# Reading an antibody interface on a DUF2249 protein

The surface our binder covers is mostly helical, with acidic side chains lying beside a hydrophobic patch and a few arginines. It belongs to a DUF2249 domain-containing protein from Pseudomonadota, and the binder is an antibody Fv.

Here is the target: MNDLLDLRALPAPEPMERVLDALDSLADGARLRVLLAREPHPLYGILARTGYRWRSEWQDDGCLVTIARNA

And here is the starting design: VH: QVQLVQSGAEVKKPGASVKVSCKASGYNKKLRRINWMRQAPGQGLEWMGWIDSKDGKTKYADKFQGRVTFTLDTSISTAYMELSRLRSDDTAVYYCARELKVILVLRYWGQGTLVTVSS VL: DVVMTQSPLSLPVTLGQPASISCRSSQSVVKSKGNTYLHWYLQKPGQSPQLLIYKVFLLASGVPDRFSGSGSGTDFTLKISRVEAEDVGVYYCMQGLYYPYTFGQGTKLEIK

Co-folded model of the target and the binder:
Amino acid sequence: MNDLLDLRALPAPEPMERVLDALDSLADGARLRVLLAREPHPLYGILARTGYRWRSEWQDDGCLVTIARNA
Amino acid sequence: QVQLVQSGAEVKKPGASVKVSCKASGYNKKLRRINWMRQAPGQGLEWMGWIDSKDGKTKYADKFQGRVTFTLDTSISTAYMELSRLRSDDTAVYYCARELKVILVLRYWGQGTLVTVSS
Amino acid sequence: DVVMTQSPLSLPVTLGQPASISCRSSQSVVKSKGNTYLHWYLQKPGQSPQLLIYKVFLLASGVPDRFSGSGSGTDFTLKISRVEAEDVGVYYCMQGLYYPYTFGQGTKLEIK
């Protein structure tokens, strides 16, 4: 199964710090999949300015954000 | 949460070397990029460099180039800083910190290690 | 090296009053629009530094919202809306854009 980082139980703003920590080890060409309790709008500004692309999708049990390094 | 635990205080004579350890624990024991700083008594913070656990690469501040060495033992989640040819103005508290590389910030800090260099 | 200059270096404050700390860099620490590598740390008495604010505006986990950051280019400000006893310590600004990473001299906040 794909690796999924489930951060729904963490209080704000810890989920964003955990995503940033996880991105430090993201291999070139790999994707990070993160499940969050709410849509992480402040994260998107950071991703856009630091060379990442993302796609978000609401699911029944959270917001799934898939992150990859820009080519 | 992430914790960085450093080795205990050291007393050294001029000309000796010191090796300070920094062990990661908590929910994420990976070292990532470990930076080293020092703080002389009553003074501000001075960056010494970093080591990246992804590839073992190092960056040393020019002031310390040739006297400081950073190493890793990833099997025990520990980073090391060794400073050689100590002199009295190397007396300081030495800190390790784990960087969040995406935003270039020193997020998680060790408790510090006092190194005293005296005759 | 990028020189970070803080003012004031000593800041006595009455409990419950606001406080403001200035940090100026010798050159821009902005990589691109909206992407500024200026951070603030607090070193409480007898403790290691802890992250307070990153990228000018963003509060680290566990930092109360009476703290705020502002600024752009080379001029940055940290504000505390109402100083509490636990805020005592030395505040450092830091730039993380250029090697070596550099810190301001520190601002010692104390209760008068």

Every structure and every shift in binding we discuss comes from computation, with nothing measured. Numbering runs sequentially along each chain.

At the outset, the third heavy loop rests against the target's Leu20, Leu23, Thr50 and Tyr52, while heavy arginines pair with its Glu17 and Asp21. The light chain reaches target Pro13, Glu17 and Arg49. Each candidate is built on the running best and compared with it.

## Valine in place of heavy Ile103

The predicted interface with valine is better than that of the starting design. Isoleucine, in the third heavy loop, touches target Leu20; valine keeps that contact and adds Ile46. Being one carbon smaller, it may settle more comfortably into the hydrophobic patch. We carry it forward.

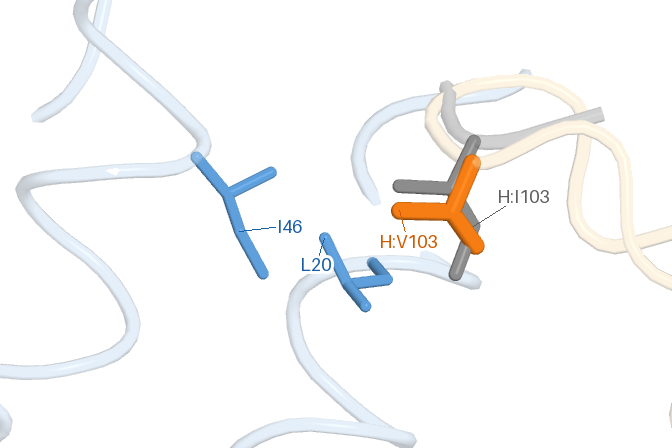
Valine (orange) in place of heavy Ile103 (gray), with target Leu20 and Ile46 (blue). In every panel, a dashed line is a polar contact in that particular model; the text follows the consensus of the predictions, so the two can differ.

## Arginine in place of light Gly34, glycine in place of light Ala60

Together these substitutions greatly weaken predicted binding. Gly34, in the first light loop, grazes target Arg49, and Ala60, in the second, grazes Pro13 and Glu17. The candidate cannot be placed reliably, so repulsion between the two arginines is only a guess.

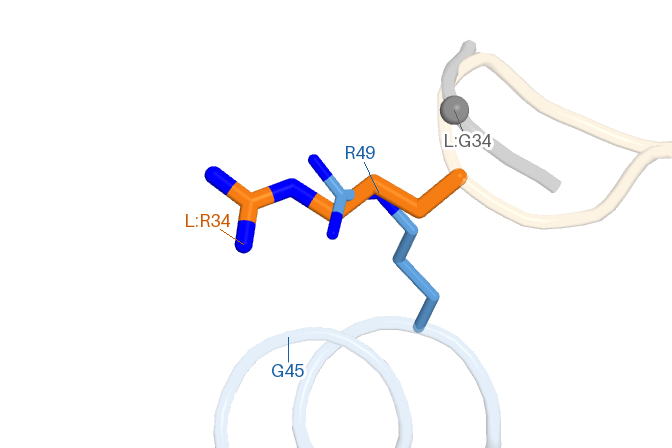
Arginine in place of light Gly34, overlaid on the earlier pose, with target Gly45 and Arg49.

## Lysine in place of heavy Tyr27, tyrosine in place of heavy Glu99

Carrying this pair, the binder is expected to bind far worse than the running best. Tyr27 lies against target Arg18 and hydrogen-bonds to Asp21, while Glu99 only brushes Asp24. Losing the aromatic contact may matter, but the new arrangement is too uncertain to tell us.

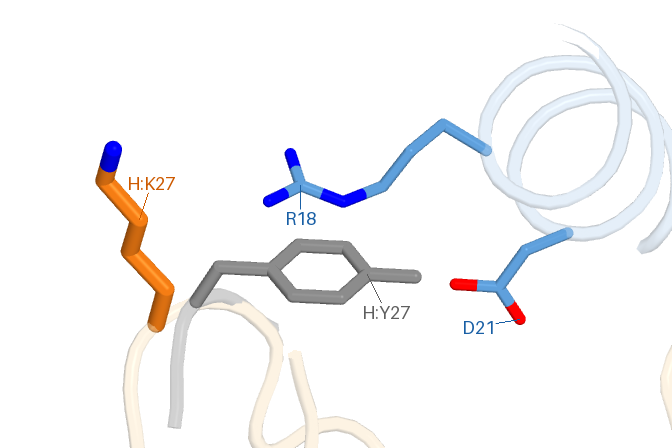
Lysine in place of heavy Tyr27, overlaid on the earlier pose, with target Arg18 and Asp21.

## Leucine in place of heavy Arg32, arginine in place of heavy Leu104

In this candidate, the modelled interaction is favoured. Arg32, in the first heavy loop, makes a salt bridge and a hydrogen bond with target Asp21. Leucine gives up both but still rests against Asp24 and Ser25. Nearby, heavy Lys30 gains contact with Ser25, and heavy Tyr27 loses its bond to Asp21.

Position 104 has no lasting target contact either way, although arginine could suit the acidic surface from a distance. We cannot divide the credit, and both substitutions go forward.

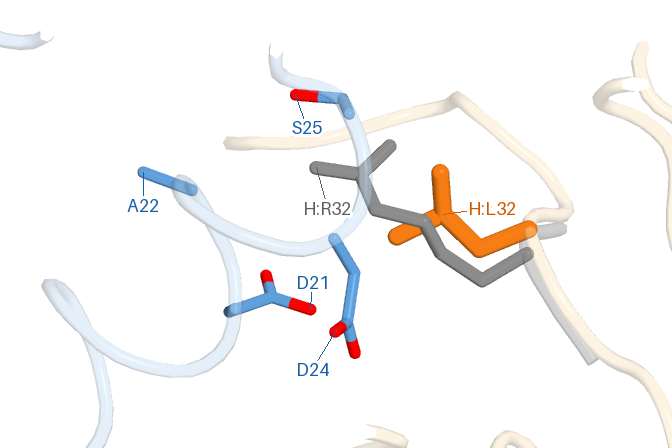
Leucine in place of heavy Arg32, with target Asp21, Ala22, Asp24 and Ser25.

## Aspartate in place of light Lys33

The computed interface with aspartate is worse than that of the running best. You might expect an acid to suit target Arg49, but both residues bond to it through their own backbone, and no salt bridge appears. The contacts leave the loss unexplained.

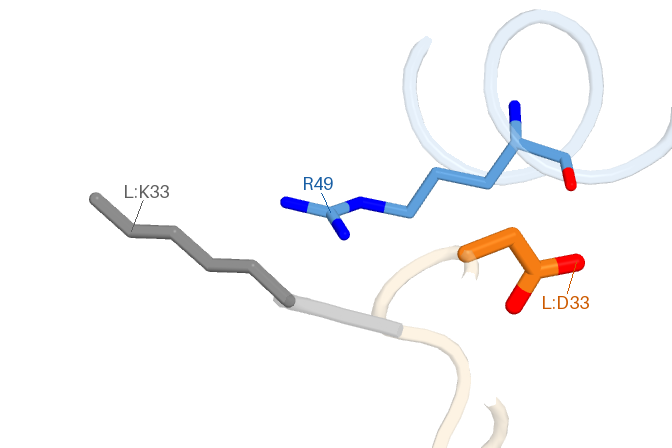
Aspartate in place of light Lys33 near target Arg49, with the earlier binder overlaid on the new pose.

## Glutamate in place of heavy Arg33

This charge reversal weakens predicted binding. Neither residue touches the target consistently, yet three contacts disappear: heavy Lys30 with target Ser25, heavy Lys101 with Asp24, and light Leu58 with Met16. Perhaps the arginine supports the loops or complements the target's charge at longer range.

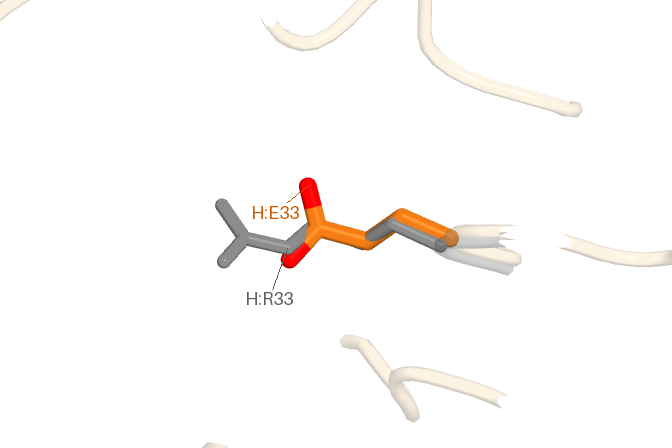
Glutamate in place of heavy Arg33, with no target residue close enough to show.

## Arginine in place of heavy Lys101, leucine in place of heavy Tyr108

With both changes in its third heavy loop, the binder is predicted to bind far worse. Lys101 lies against target Asp24 and bonds to it through the backbone, while Tyr108 skims Asp21. No dependable pose emerges to explain the loss, but preserving charge is evidently not enough for this pair.

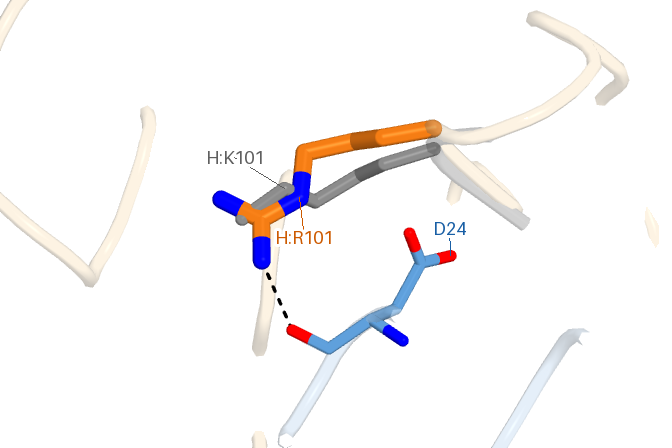
Arginine in place of heavy Lys101, with target Asp24.

## Valine in place of light Lys55, aspartate in place of light Ser61

Under these substitutions in the second light loop, the modelled interaction is disfavoured. Valine loses lysine's faint contact with target Ile46. Aspartate keeps serine's backbone bond to Glu17, but leaves Pro13 and puts negative charge beside Glu14. Light Leu58 also leaves Met16, though light Asn35 gains a bond to Arg49. Repulsion plausibly contributes.

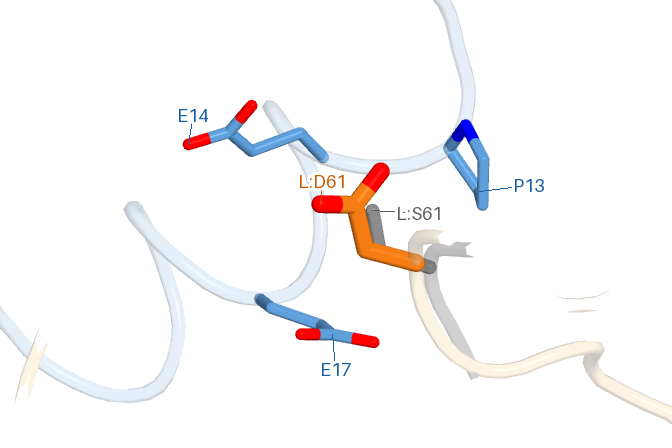
Aspartate in place of light Ser61, with target Pro13, Glu14 and Glu17.

## Tyrosine in place of heavy Leu32

The predicted interface with tyrosine is far worse than that of the running best. The ring keeps leucine's contacts with target Asp24 and Ser25 and adds Asp21, while heavy Lys30 loses Ser25. The ring may be too bulky here, though the contacts hardly explain so large a drop.

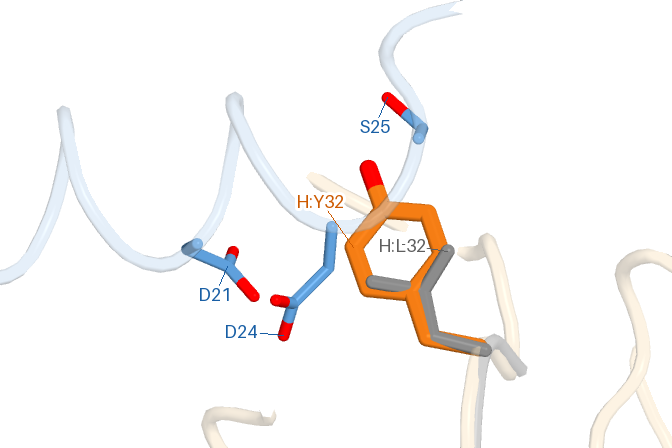
Tyrosine in place of heavy Leu32, with target Asp21, Asp24 and Ser25.

## Aspartate in place of light Lys31

This substitution strengthens predicted binding. Neither side chain holds on to the target, but light Asn35, in the same loop, gains a hydrogen bond to the backbone of target Arg49, while heavy Lys30 slips from Ser25. The benefit may be indirect, with a less positive loop sitting more easily beside that arginine. This candidate becomes the running best.

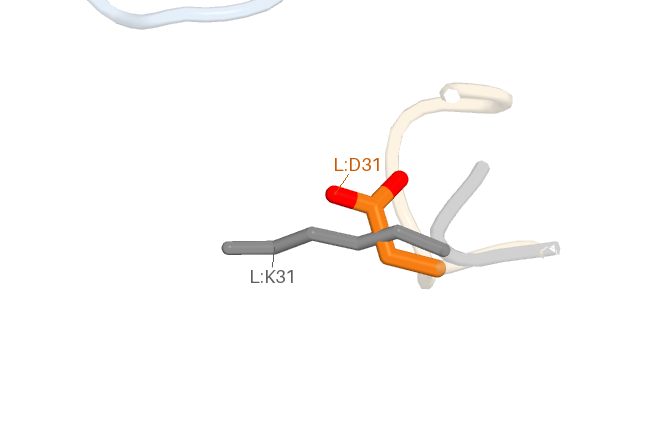
Aspartate in place of light Lys31, with no target residue close enough to show.

## Aspartate in place of light Ala60

Carrying this aspartate, the binder is expected to bind far worse. Where alanine just brushes target Pro13 and Glu17, we now have a negative charge close to Glu17, so repulsion is a likely cause. Heavy Arg107 also loses its packing against Glu17, light Ser61 leaves Pro13, and heavy Lys54 loses its bond to the Leu26 backbone.

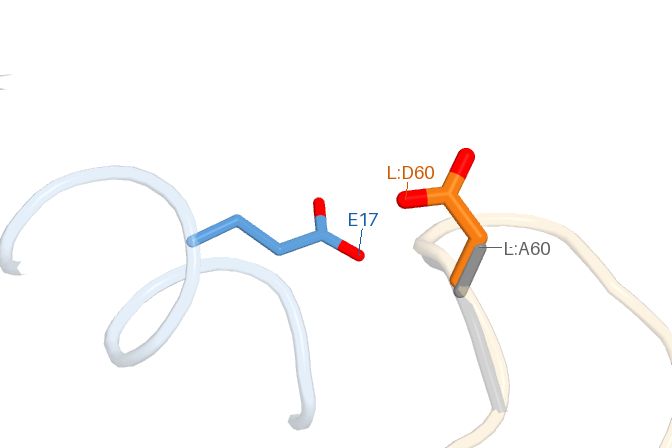
Aspartate in place of light Ala60, with target Glu17.

## Arginine in place of heavy Asn28, glutamate in place of light Ser61

With this pair, the computed interaction is strongly disfavoured. Arginine turns a hydrogen bond with target Asp21 into a salt bridge. Glutamate gains a bridge to Arg18, but leaves Pro13 and brings its charge near both Glu14 and Glu17. Heavy Tyr27 and Leu100 lose contact with Arg18 and Leu20, respectively. Repulsion and lost packing may outweigh the new bridges.

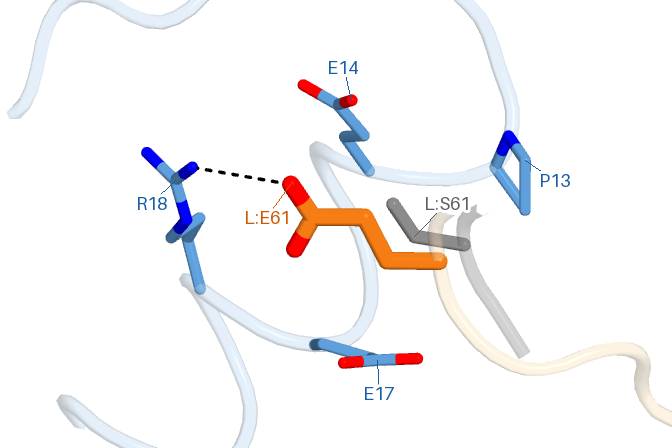
Glutamate in place of light Ser61, with target Pro13, Glu14, Glu17 and Arg18.

## Lysine in place of heavy Leu32

The predicted interface with lysine is about equal to that of the running best. Lysine trades packing against target Asp24 and Ser25 for contact with Asp21, including a salt bridge and a bond to its backbone. Meanwhile, heavy Asn28 and Val102 lose their respective bonds to Asp21 and Asp24. Gains and losses seem to cancel, and leucine stays.

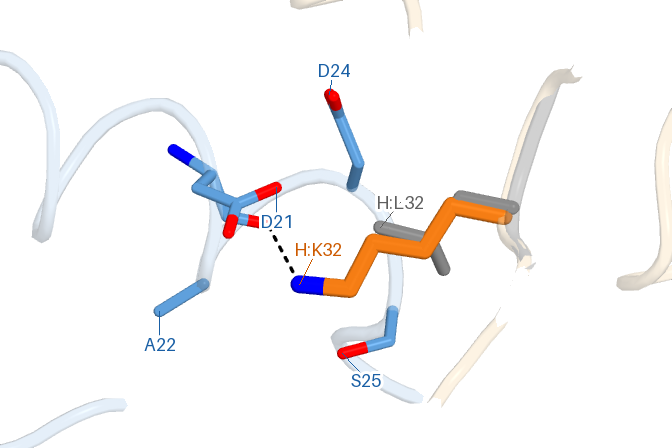
Lysine in place of heavy Leu32, with target Asp21, Ala22, Asp24 and Ser25.

## Serine in place of heavy Lys30

Serine leaves predicted binding essentially unchanged. Both residues only graze target Ser25, which suggests that this spot in the first heavy loop needs neither lysine's length nor its charge. We keep the running best.

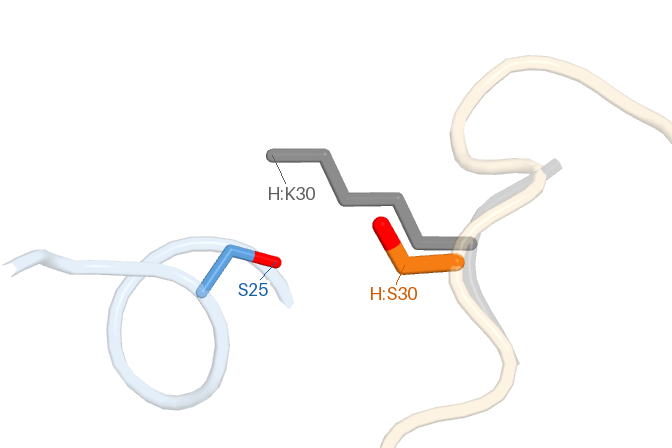
Serine in place of heavy Lys30, with target Ser25.

## Arginine in place of heavy Leu100, tryptophan in place of light Lys33

Carrying these larger residues, the binder is predicted to bind far worse. Leucine rests against target Leu20 and Asp21; arginine retains Leu20 and bridges to Glu17 and Asp21. Tryptophan lies against Arg49, which lysine scarcely reaches.

Heavy Tyr27 and Tyr108 gain bonds to Asp21, but heavy Asn28 loses its own, heavy Lys54 lets go of Leu26, and heavy Val103 leaves Leu20. The added bulk may disturb the surrounding fit, though we cannot blame either substitution alone.

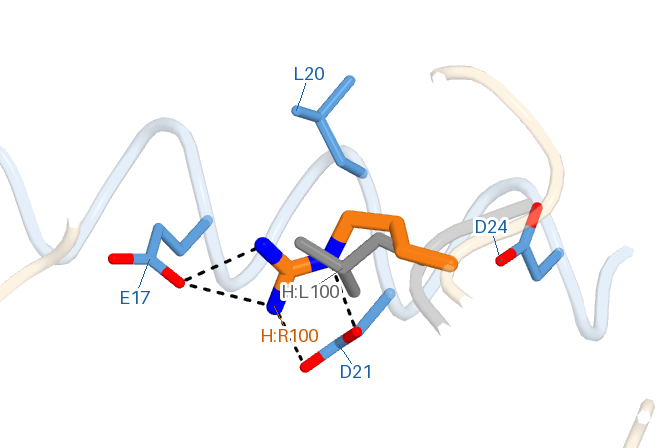
Arginine in place of heavy Leu100, with target Glu17, Leu20, Asp21 and Asp24.

## Arginine in place of heavy Asn28, aspartate in place of heavy Glu99

In this candidate, the modelled interaction is disfavoured. Arginine exchanges asparagine's bond to target Asp21 for a salt bridge and also bonds to Ser25. Aspartate puts its charge close to Asp24, which glutamate only brushes, and heavy Val102 loses Leu23. Again, repulsion and lost packing may cost more than a bridge supplies.

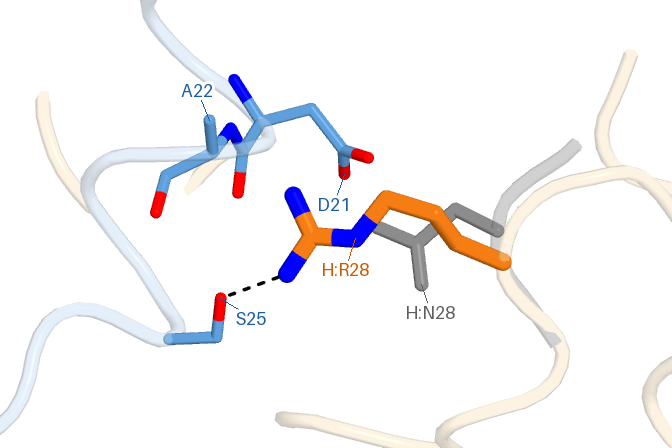
Arginine in place of heavy Asn28, with target Asp21, Ala22 and Ser25.

## Histidine in place of light Ala60

The computed interface with histidine is worse than that of the running best. Unlike alanine, histidine presses against target Glu17 and hydrogen-bonds to it, and light Tyr54 gains contact there too. But heavy Arg107 and Leu100 lose packing against Glu17 and Leu20, respectively, and heavy Lys54 loses its bond to Leu26. The local gain seems to come at the heavy chain's expense.

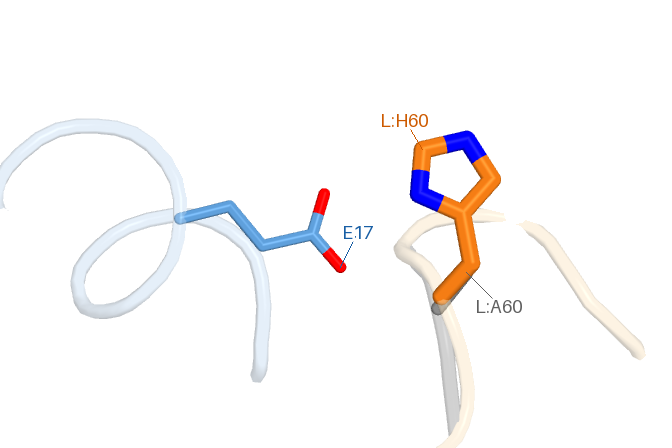
Histidine in place of light Ala60, with target Glu17.

## What this target wants from a binder

The overall best carries heavy Val103, Leu32 and Arg104 together with light Asp31. Its predicted binding is far better than that of the start, and its interface is modelled with confidence.

Here is its sequence: VH: QVQLVQSGAEVKKPGASVKVSCKASGYNKKLLRINWMRQAPGQGLEWMGWIDSKDGKTKYADKFQGRVTFTLDTSISTAYMELSRLRSDDTAVYYCARELKVVRVLRYWGQGTLVTVSS VL: DVVMTQSPLSLPVTLGQPASISCRSSQSVVDSKGNTYLHWYLQKPGQSPQLLIYKVFLLASGVPDRFSGSGSGTDFTLKISRVEAEDVGVYYCMQGLYYPYTFGQGTKLEIK

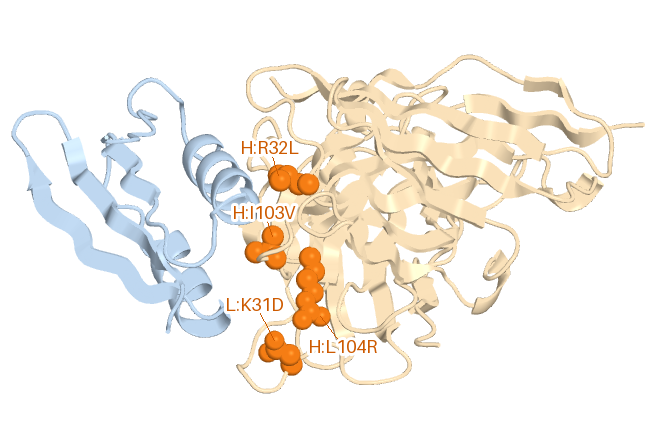
The final complex, with the target pale blue, the binder pale orange and side chains that differ from the start as orange spheres.

The predictions favour compact hydrophobic residues at the centre, where heavy Leu100, Val102 and Val103 cover target Leu20, Leu23, Ile46, Thr50 and Tyr52. Around them, the target's acids find partners: Glu17 in heavy Arg107, Asp21 in heavy Arg98 and Asn28, Asp24 in the backbone of heavy Lys101 and Val102, and Asp28 in heavy Lys54. Heavy Tyr27 covers target Arg18. Heavy position 32 accepts leucine or lysine far more readily than tyrosine, and heavy position 33 prefers arginine to glutamate.

On the light chain, the predictions favour small, neutral Ala60 and Ser61 near the target's glutamates, with Leu58 on target Met16 and Asn35 on Arg49. Aspartate helps at light position 31 but hurts at 33, so charge has to be judged site by site.

What they discourage is an acid close to target Glu14, Glu17 or Asp24, and any larger side chain whose new bonds come at the cost of existing packing.